# Shaping a minibinder for an ASCH domain protein

The target is an ASCH domain-containing protein from Limimonas halophila, possibly a single domain of it, and the binder is a 64-residue miniprotein.

Target sequence: MKQALFLQIVMAPGNVRAILAGAKTQTRRLAWRPDGRPTRWRQLHDRVRAGEAVTLWVREAHAFDADGTPIYRATTARTDVRRWRSPIHMPWRACRLTLTLTDTRLAPVTAISEADARAEGAPPSADGTHRAGFREMWESLHGRGAWDADPEVVALSFTAHRWDEQNA

Starting design: QTPEERIIKRQFDLFKKLFDPEKQKELMKKVKESGGDLEVIIDLFETTFRENQFNSFDDDDDDD

Predicted structure:
């Protein structure tokens, strides 16, 4: 079998919790940079359409205890962590979560269906729809007006595999 | 099982799922050459994963 493509993905603590709970099975990333060049997600889309398998390793906010054991901001009950380390600094050895891509789709962000918005794992908005809840999350991440700009995104569909309890 | 041993086991199990047998053989040879030093082995996995990632240079993901 051909070796899968392997790369990192950064996830905020809430999205990590949603993945671990089984609620989040999709995530959307911008397809284009501001200068019009493709993002790595846009490039990855072409590789997936060409039949390549992809695994993403999740980088998340973390710390290490005195023994060097990872502590994850998303799930820890600890209240004594002085400083959370940025996801971008998380070493491979601390990875506990990987995502196997099952599909990628290229679409404007506003084309997200109610079903896909549920798969994004965002809670519903006050009007009860998950699509509106996803819009709120999108603008919290990308800024006011980011929804109406309707940028093209790559929708990554995945199954998640957890390593921190079953594989220790 | 020490924290280091748990990390190495996790790294090894994941490596076996992600990389073909030839890459696995290459890594195992280097692990044997390390003489069993757990920190060296952990660093070896770190280097192997970093070198084998599909890279989009820092323009799309993280600027740090």
């Amino acid at each position: 079998m051909k070796q899968a493509l392997f790369l990192q993905i950064v996830m905020a603590p809430g999205n990590v919790r949603a993945i671990l709970a089984g609620a989040k099975t999709q995530t959307r990333r911008l397809a284009w940079r501001p200068d019009g060049r493709p993002t790595r997600w846009r490039q990855l889309h072409d590789r997936v359409r060409a039949g390549e398998a992809v695994t993403l390793w999740v980088r998340e906010a973390h710390a290490f205890d005195a023994d060097g054991t990872p502590i994850y901001r998303a799930t820890t009950a600890r209240t004594d962590v002085r400083r959370w380390r940025s996801p971008i600094h998380m070493p491979w050895r601390a990875c506990r979560l990987t995502l196997t891509l099952t599909d990628t789709r290229l679409a404007p962000v506003t084309a997200i269906s109610e079903a896909d918005a549920r798969a994004e794992g965002a809670p519903p908005s006050a009007d009860g729809t998950h699509r509106a809840g996803f819009r709120e999350m999108w603008e919290s991440l990308h800024g006011r007006g980011a929804w109406d700009a309707d940028p093209e995104v790559v929708a990554l569909s995945f199954t998640a595999h957890r390593w921190d309890e079953q594989n220790a | 099982q020490t924290p280091e041993e748990r990390i190495i086991k996790r790294q090894f199990d994941l490596f076996k799922k992600l990389f073909d047998p030839e890459k696995q053989k290459e890594l195992m040879k280097k692990v044997k050459e390390s003489g069993g030093d757990l920190e060296v082995i952990i660093d070896l996995f770190e280097t192997t994963f970093r070198e084998n990632q599909f890279n989009s240079f820092d323009d799309d993901d993280d600027d740090d």

The binder starts with helix 1 lying against target Trp92, Arg93 and Trp163, and helix 3 against target Phe6 and Trp92. The following loop pairs with the target strand carrying Phe6, and an acidic tail reaches target Arg33 and Arg40.

All structures and binding outcomes here are predictions, with no affinity measurements behind them. Each mutant is built on the current lead and compared with it. Residues belong to the binder unless marked as the target's.

## Helix 3 and the loops

What does Glu46Asp + Asp59Glu do? The mutant comes out behind in the prediction and is dropped. Glu46 hydrogen-bonds to the backbone of target Trp92 and Arg93, while Asp59 only grazes target Arg33. A shorter aspartate may not reach that backbone, but the mutant has no reliable pose to check.

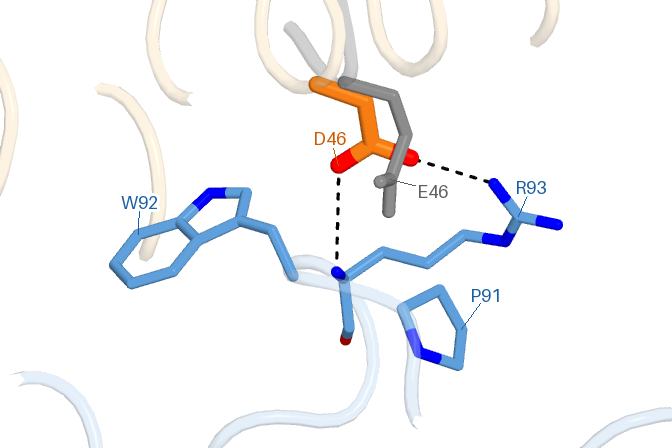
Glu46Asp near target Pro91, Trp92 and Arg93, with the old side chain gray, the new one orange and target residues blue. Dashes in these pictures mark polar contacts in a single prediction; some don't hold up in repeat predictions, and the text doesn't count them.

How does Phe19Leu + Ser56Gln + Asp59Lys fare? Computed binding goes down, so the starting design stays. Phe19 rests on target Gln3 and Ser56 on target Arg40, and their replacements cannot be placed with confidence. Lysine might be repelled by the nearby target arginines.

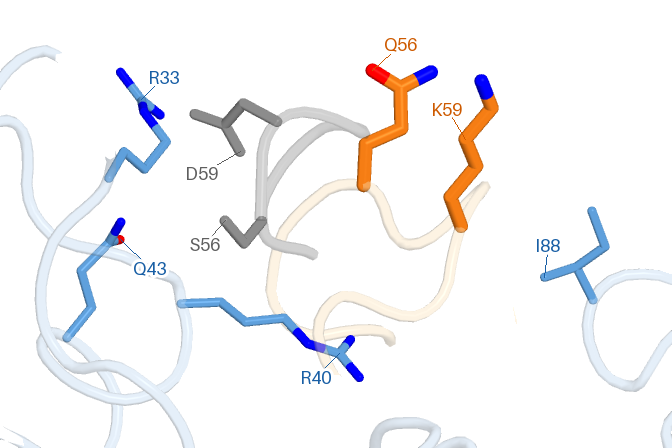
Asp59Lys and Ser56Gln, overlaid on the earlier pose, with target Arg33, Arg40, Gln43 and Ile88.

What about Leu18His + Ser56Met? The predicted effect is negative, and neither change is kept. Leu18 sits against target Phe6 and Thr55, where a more polar histidine may fit poorly. The pose is again uncertain, and methionine beside target Arg40 could also be responsible.

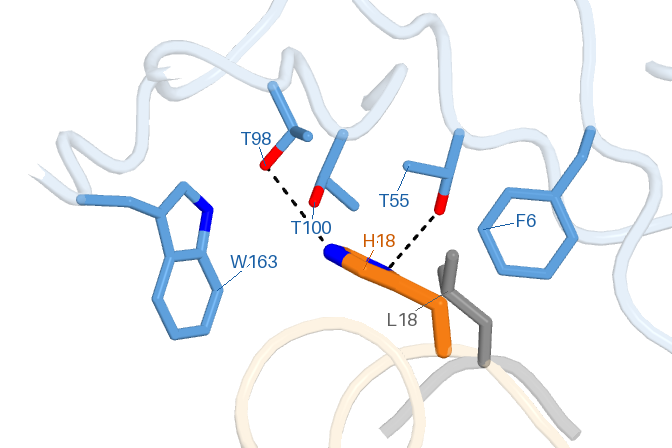
Leu18His with target Phe6, Thr55 and Trp163.

## Around the target's tryptophans

What follows from Gln11Leu + Gln53Glu? This mutant comes out far ahead in the prediction and becomes the current lead. Leu11 meets target Trp92 and Arg93 as glutamine did, but with a nonpolar surface that probably suits the tryptophan ring better. Glu53 keeps a hydrogen bond to target Trp57 and trades one to the backbone of target Gln8 for one to target Trp92. Glu39 and Glu46 also gain salt bridges to target Arg93. Neither change can be credited alone.

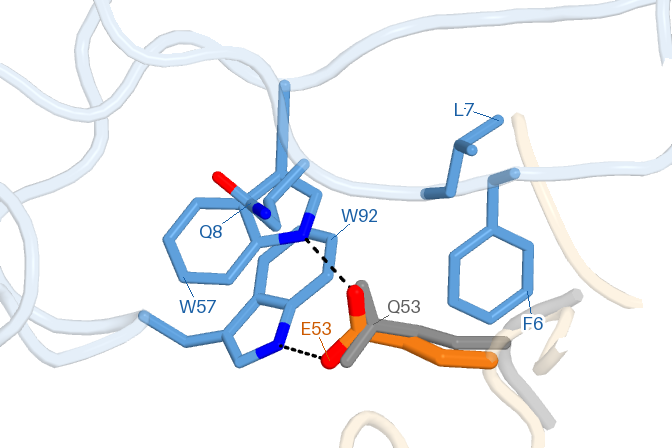
Gln53Glu with target Phe6, Gln8, Trp57 and Trp92.

What happens with Leu14Met + Asp64Gln? Computed binding goes up, and both changes are carried forward. Met14 keeps leucine's contact with target Trp163 and also reaches target Cys95, perhaps thanks to its longer, flexible side chain. Gln64 gives up a salt bridge to target Arg29 and a hydrogen bond to target Thr27, so its contacts here do not explain the gain.

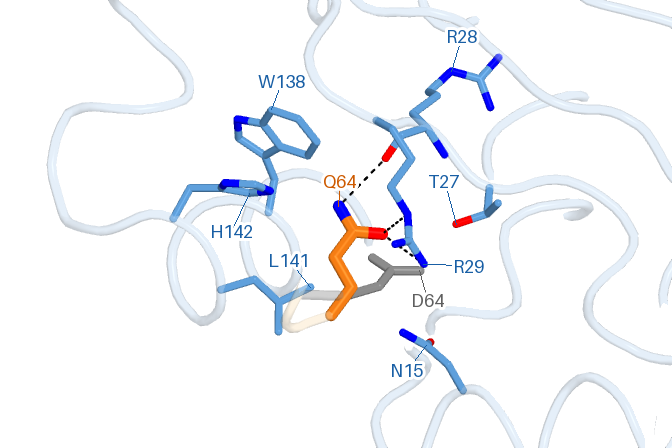
Asp64Gln with target Thr27, Arg28 and Arg29.

How does Phe49Leu + Asp59Gln compare? It is computed to be unfavorable and is set aside. Leu49 still touches target Trp92 and adds target Trp57, but Glu53 loses its hydrogen bond to the latter. Gln59 loses aspartate's light contact with target Thr39 and Arg40. Removing either an aromatic ring or a negative charge could be the cost.

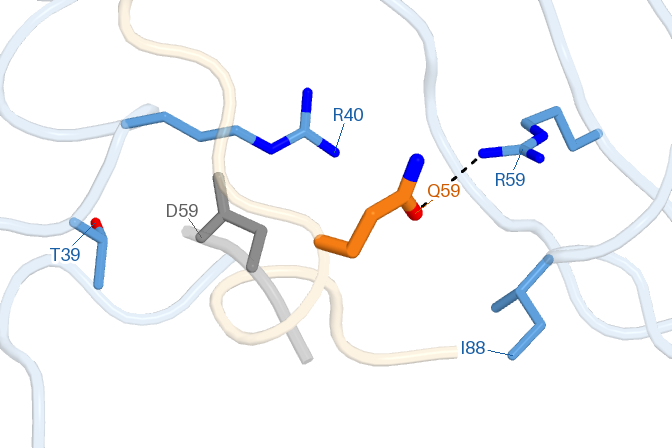
Asp59Gln with target Thr39, Arg40 and Arg59.

What does Asp13Arg + Asn52Gly + Asp59Gln bring? The predicted effect is strongly negative, leaving the lead unchanged. Arg13 adds a backbone hydrogen bond with target Trp163, which aspartate only rested against. Gly52, like asparagine, just brushes target Phe6, and Gln59 again has no stable partner. Glycine may loosen the end of helix 3, though the contacts give no clear cause.

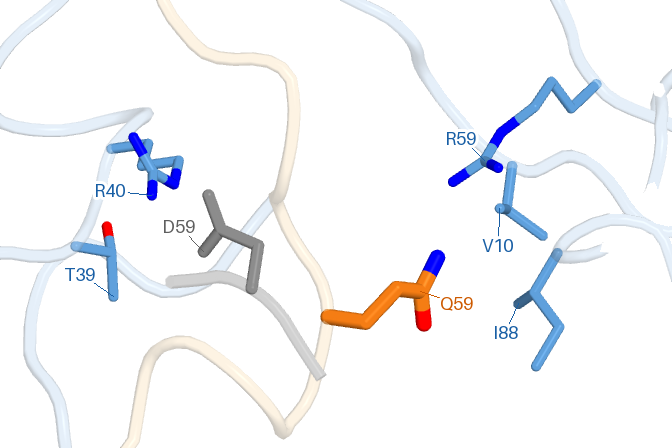
Asp59Gln with target Val10, Thr39 and Arg40.

What is the effect of Arg10Lys + Phe49Leu? The mutant falls behind in the prediction and is not kept. Lysine preserves arginine's hydrogen bonds to the backbone of target Arg93 and Cys95, and Leu49 stays on target Trp92, although salt bridges to target Arg93 disappear. Both Phe49Leu mutants lose ground, suggesting a preference for the ring, but neither isolates that change.

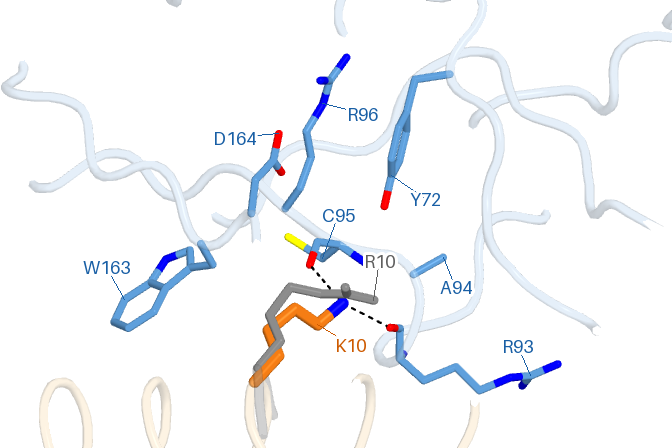
Arg10Lys with target Arg93, Cys95 and Trp163.

Where does Asp13Arg + Phe19Leu + Asp20Ser land? It comes out ahead in the prediction and takes over as the current lead. Arg13 again bonds to the backbone of target Trp163, and Leu19 takes phenylalanine's place on target Phe6. Ser20 settles against target Gln3 with a backbone hydrogen bond, where aspartate hardly made contact.

Asp13Arg and Phe19Leu each appeared in a losing mutant, so a group's result is no verdict on each member. Salt bridges to target Arg93 are lost here too, which suggests they are dispensable.

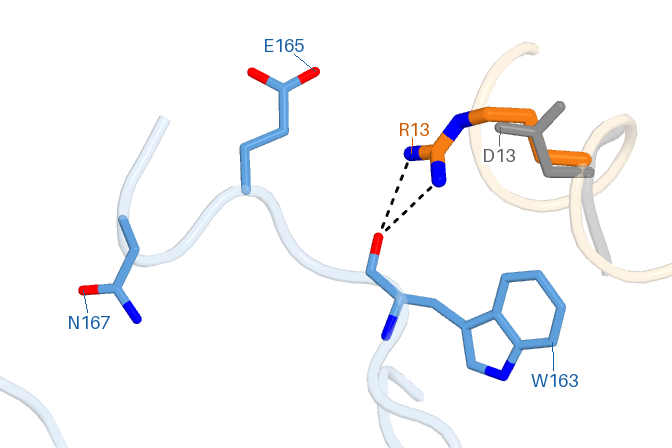
Asp13Arg with target Trp163, Glu165 and Asn167.

## The aromatic patch and its edges

What comes of Leu11Met + Gln64Met? Computed binding drops sharply, and the lead stands. Met11 keeps target Arg93 but loses target Trp92. In the current lead, Gln64 hydrogen-bonds to target Thr27 and the backbone of target Ala12 and Arg28. Methionine, lacking an amide, still lies against target Arg29 and Leu141 but makes none of those bonds. Either loss could matter.

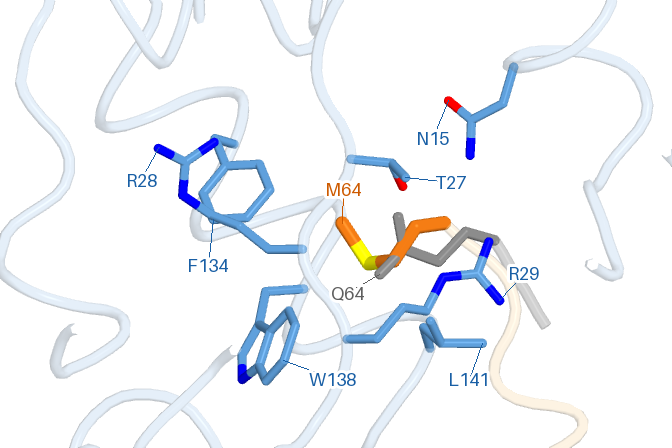
Gln64Met with target Thr27, Arg28, Arg29 and Leu141.

How does Ser20Pro + Lys23Asn turn out? It is computed to be highly unfavorable and is discarded. Both positions lose their hold on target Gln3. Proline has no backbone NH to donate and restricts the loop's shape, which may explain the missing hydrogen bond, while asparagine has less reach than lysine.

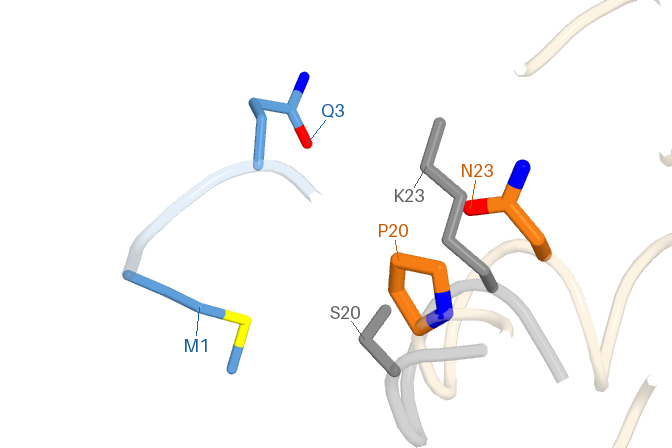
Ser20Pro and Lys23Asn with target Met1 and Gln3.

What about Phe45Ile + Ser56Thr + Asp63Ser? This mutant is far behind in the prediction, so the lead holds. Ile45 loses phenylalanine's contact with target Trp92, plausibly because it is smaller. Thr56 turns a faint contact with target Gln43 into a hydrogen bond, and position 63 stays peripheral. The new bond does not rescue the combination.

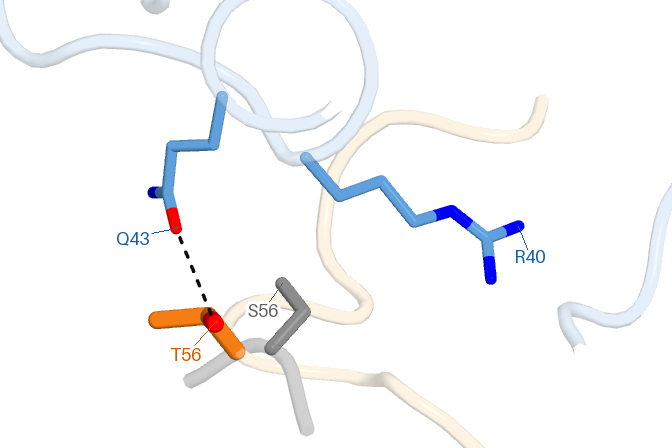
Ser56Thr with target Arg40 and Gln43.

What does Pro3Val + Phe15Ile do? The predicted effect is about neutral, and the lead is retained. Val3 extends proline's contact with target Asp67 to target Gly68 and Thr69. Ile15 loses phenylalanine's contacts with target Trp57 and Trp92, while Met14 shifts onto target Trp92. The effects may cancel, or Phe15 may matter less than its contacts suggest.

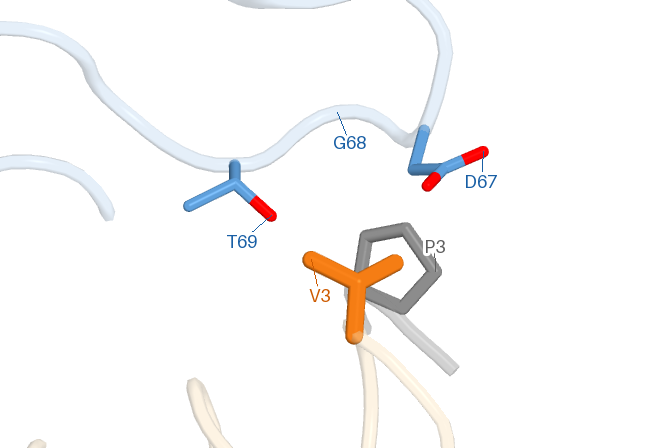
Pro3Val with target Asp67, Gly68 and Thr69.

How does Leu11Met + Arg50Val + Phe57Val fare? Computed binding goes down steeply, and none of the changes is adopted. The valines lose slight contacts, Arg50's with target Gln8 and Trp92 and Phe57's with target Gln43. Met11 once more leaves target Trp92. That repeat hints that branched leucine fits better, though methionine is never tested alone.

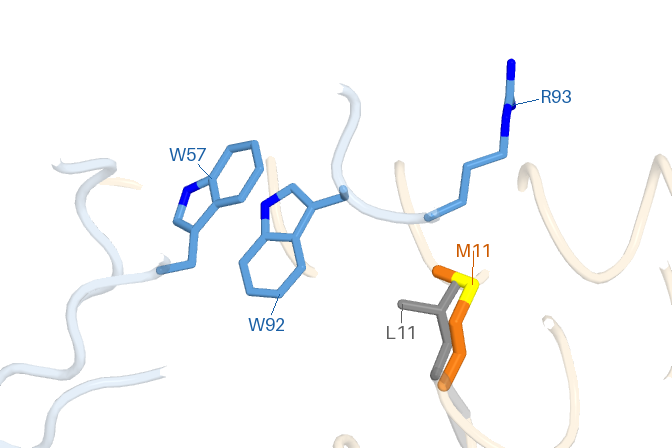
Leu11Met with target Trp57, Trp92 and Arg93.

What follows from Leu19Asn + Phe49Tyr + Asp60Ser? The predicted effect is large and negative, so the lead remains. Asn19 swaps nonpolar contact with target Phe6 for a hydrogen bond to target Gln3. Tyr49 keeps its aromatic neighbors but loses target Gln8, and Ser60 forfeits the salt bridge to target Arg33. Any of these could contribute.

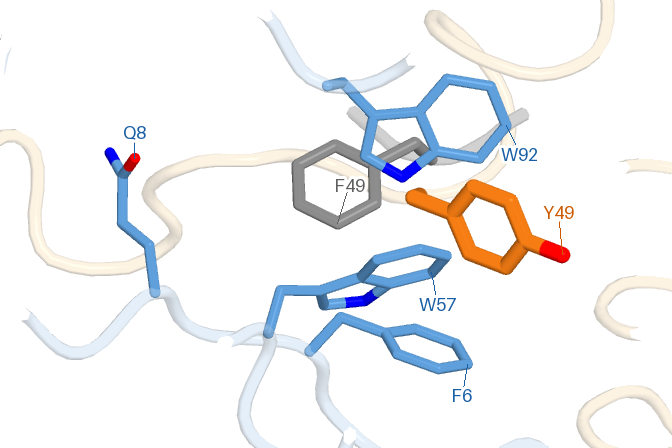
Phe49Tyr with target Phe6, Gln8, Trp57 and Trp92.

What happens with Ser20Asn + Phe54Tyr? The mutant comes out far behind in the prediction and is left aside. Asn20 keeps the backbone bond to target Gln3 and adds one to target Met1. Tyr54 still pairs with target Phe6 but loses target Gln43 and Leu44, suggesting that its hydroxyl is awkward in this largely nonpolar pocket.

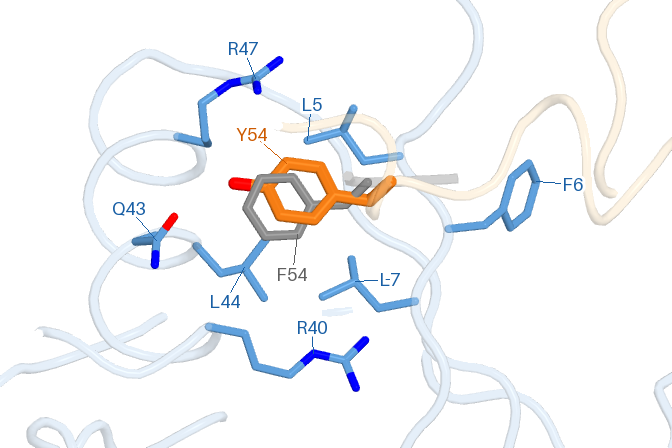
Phe54Tyr with target Leu5, Leu7, Gln43, Leu44 and Arg47.

## What this target wants

The best design overall carries Gln11Leu + Asp13Arg + Leu14Met + Phe19Leu + Asp20Ser + Gln53Glu + Asp64Gln. It comes out far ahead of the start in the prediction, with a confidently modelled interface.

Final design: QTPEERIIKRLFRMFKKLLSPEKQKELMKKVKESGGDLEVIIDLFETTFRENEFNSFDDDDDDQ

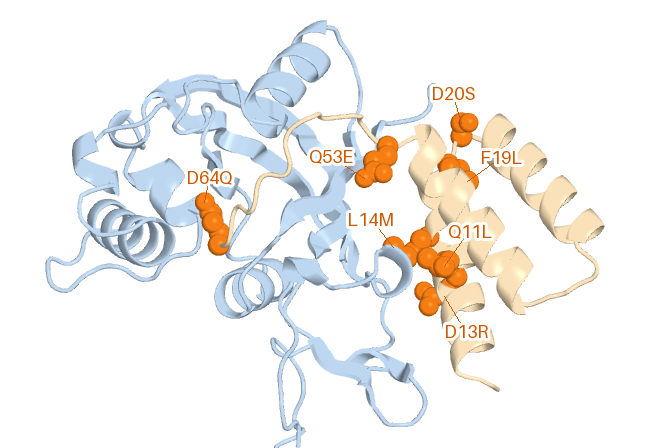
The whole final complex, with the target pale blue, the binder pale orange and side chains that differ from the start as orange spheres.

Because changes come in groups, preferences at single positions are inferences. The predictions favor nonpolar cover over target Phe6, Trp57, Trp92 and Trp163, supplied by Leu11, Met14, Leu18, Leu19, Phe45 and Phe49. They also favor Phe54, which pairs its backbone with target Phe6 and sets its ring among target Leu5, Leu7 and Leu44.

Around this core, they favor Arg10 and Arg13 bonding to target backbone, Glu46 against target Trp92, Ser20 and Lys23 at target Gln3, and Gln64 at target Thr27. The tail does best when it stays acidic, with Asp58 and Asp60 meeting target Arg37 and Arg33. Glu53 arrives with the large predicted gain, although it is not among the final design's main contacts.

The predictions argue against polar side chains at 18 and 19, methionine at 11 or 64, proline at 20, glycine at 52, and removing charge at 59 or 60. They also disfavor smaller side chains at 45 and 49, and tyrosine at 49 or 54.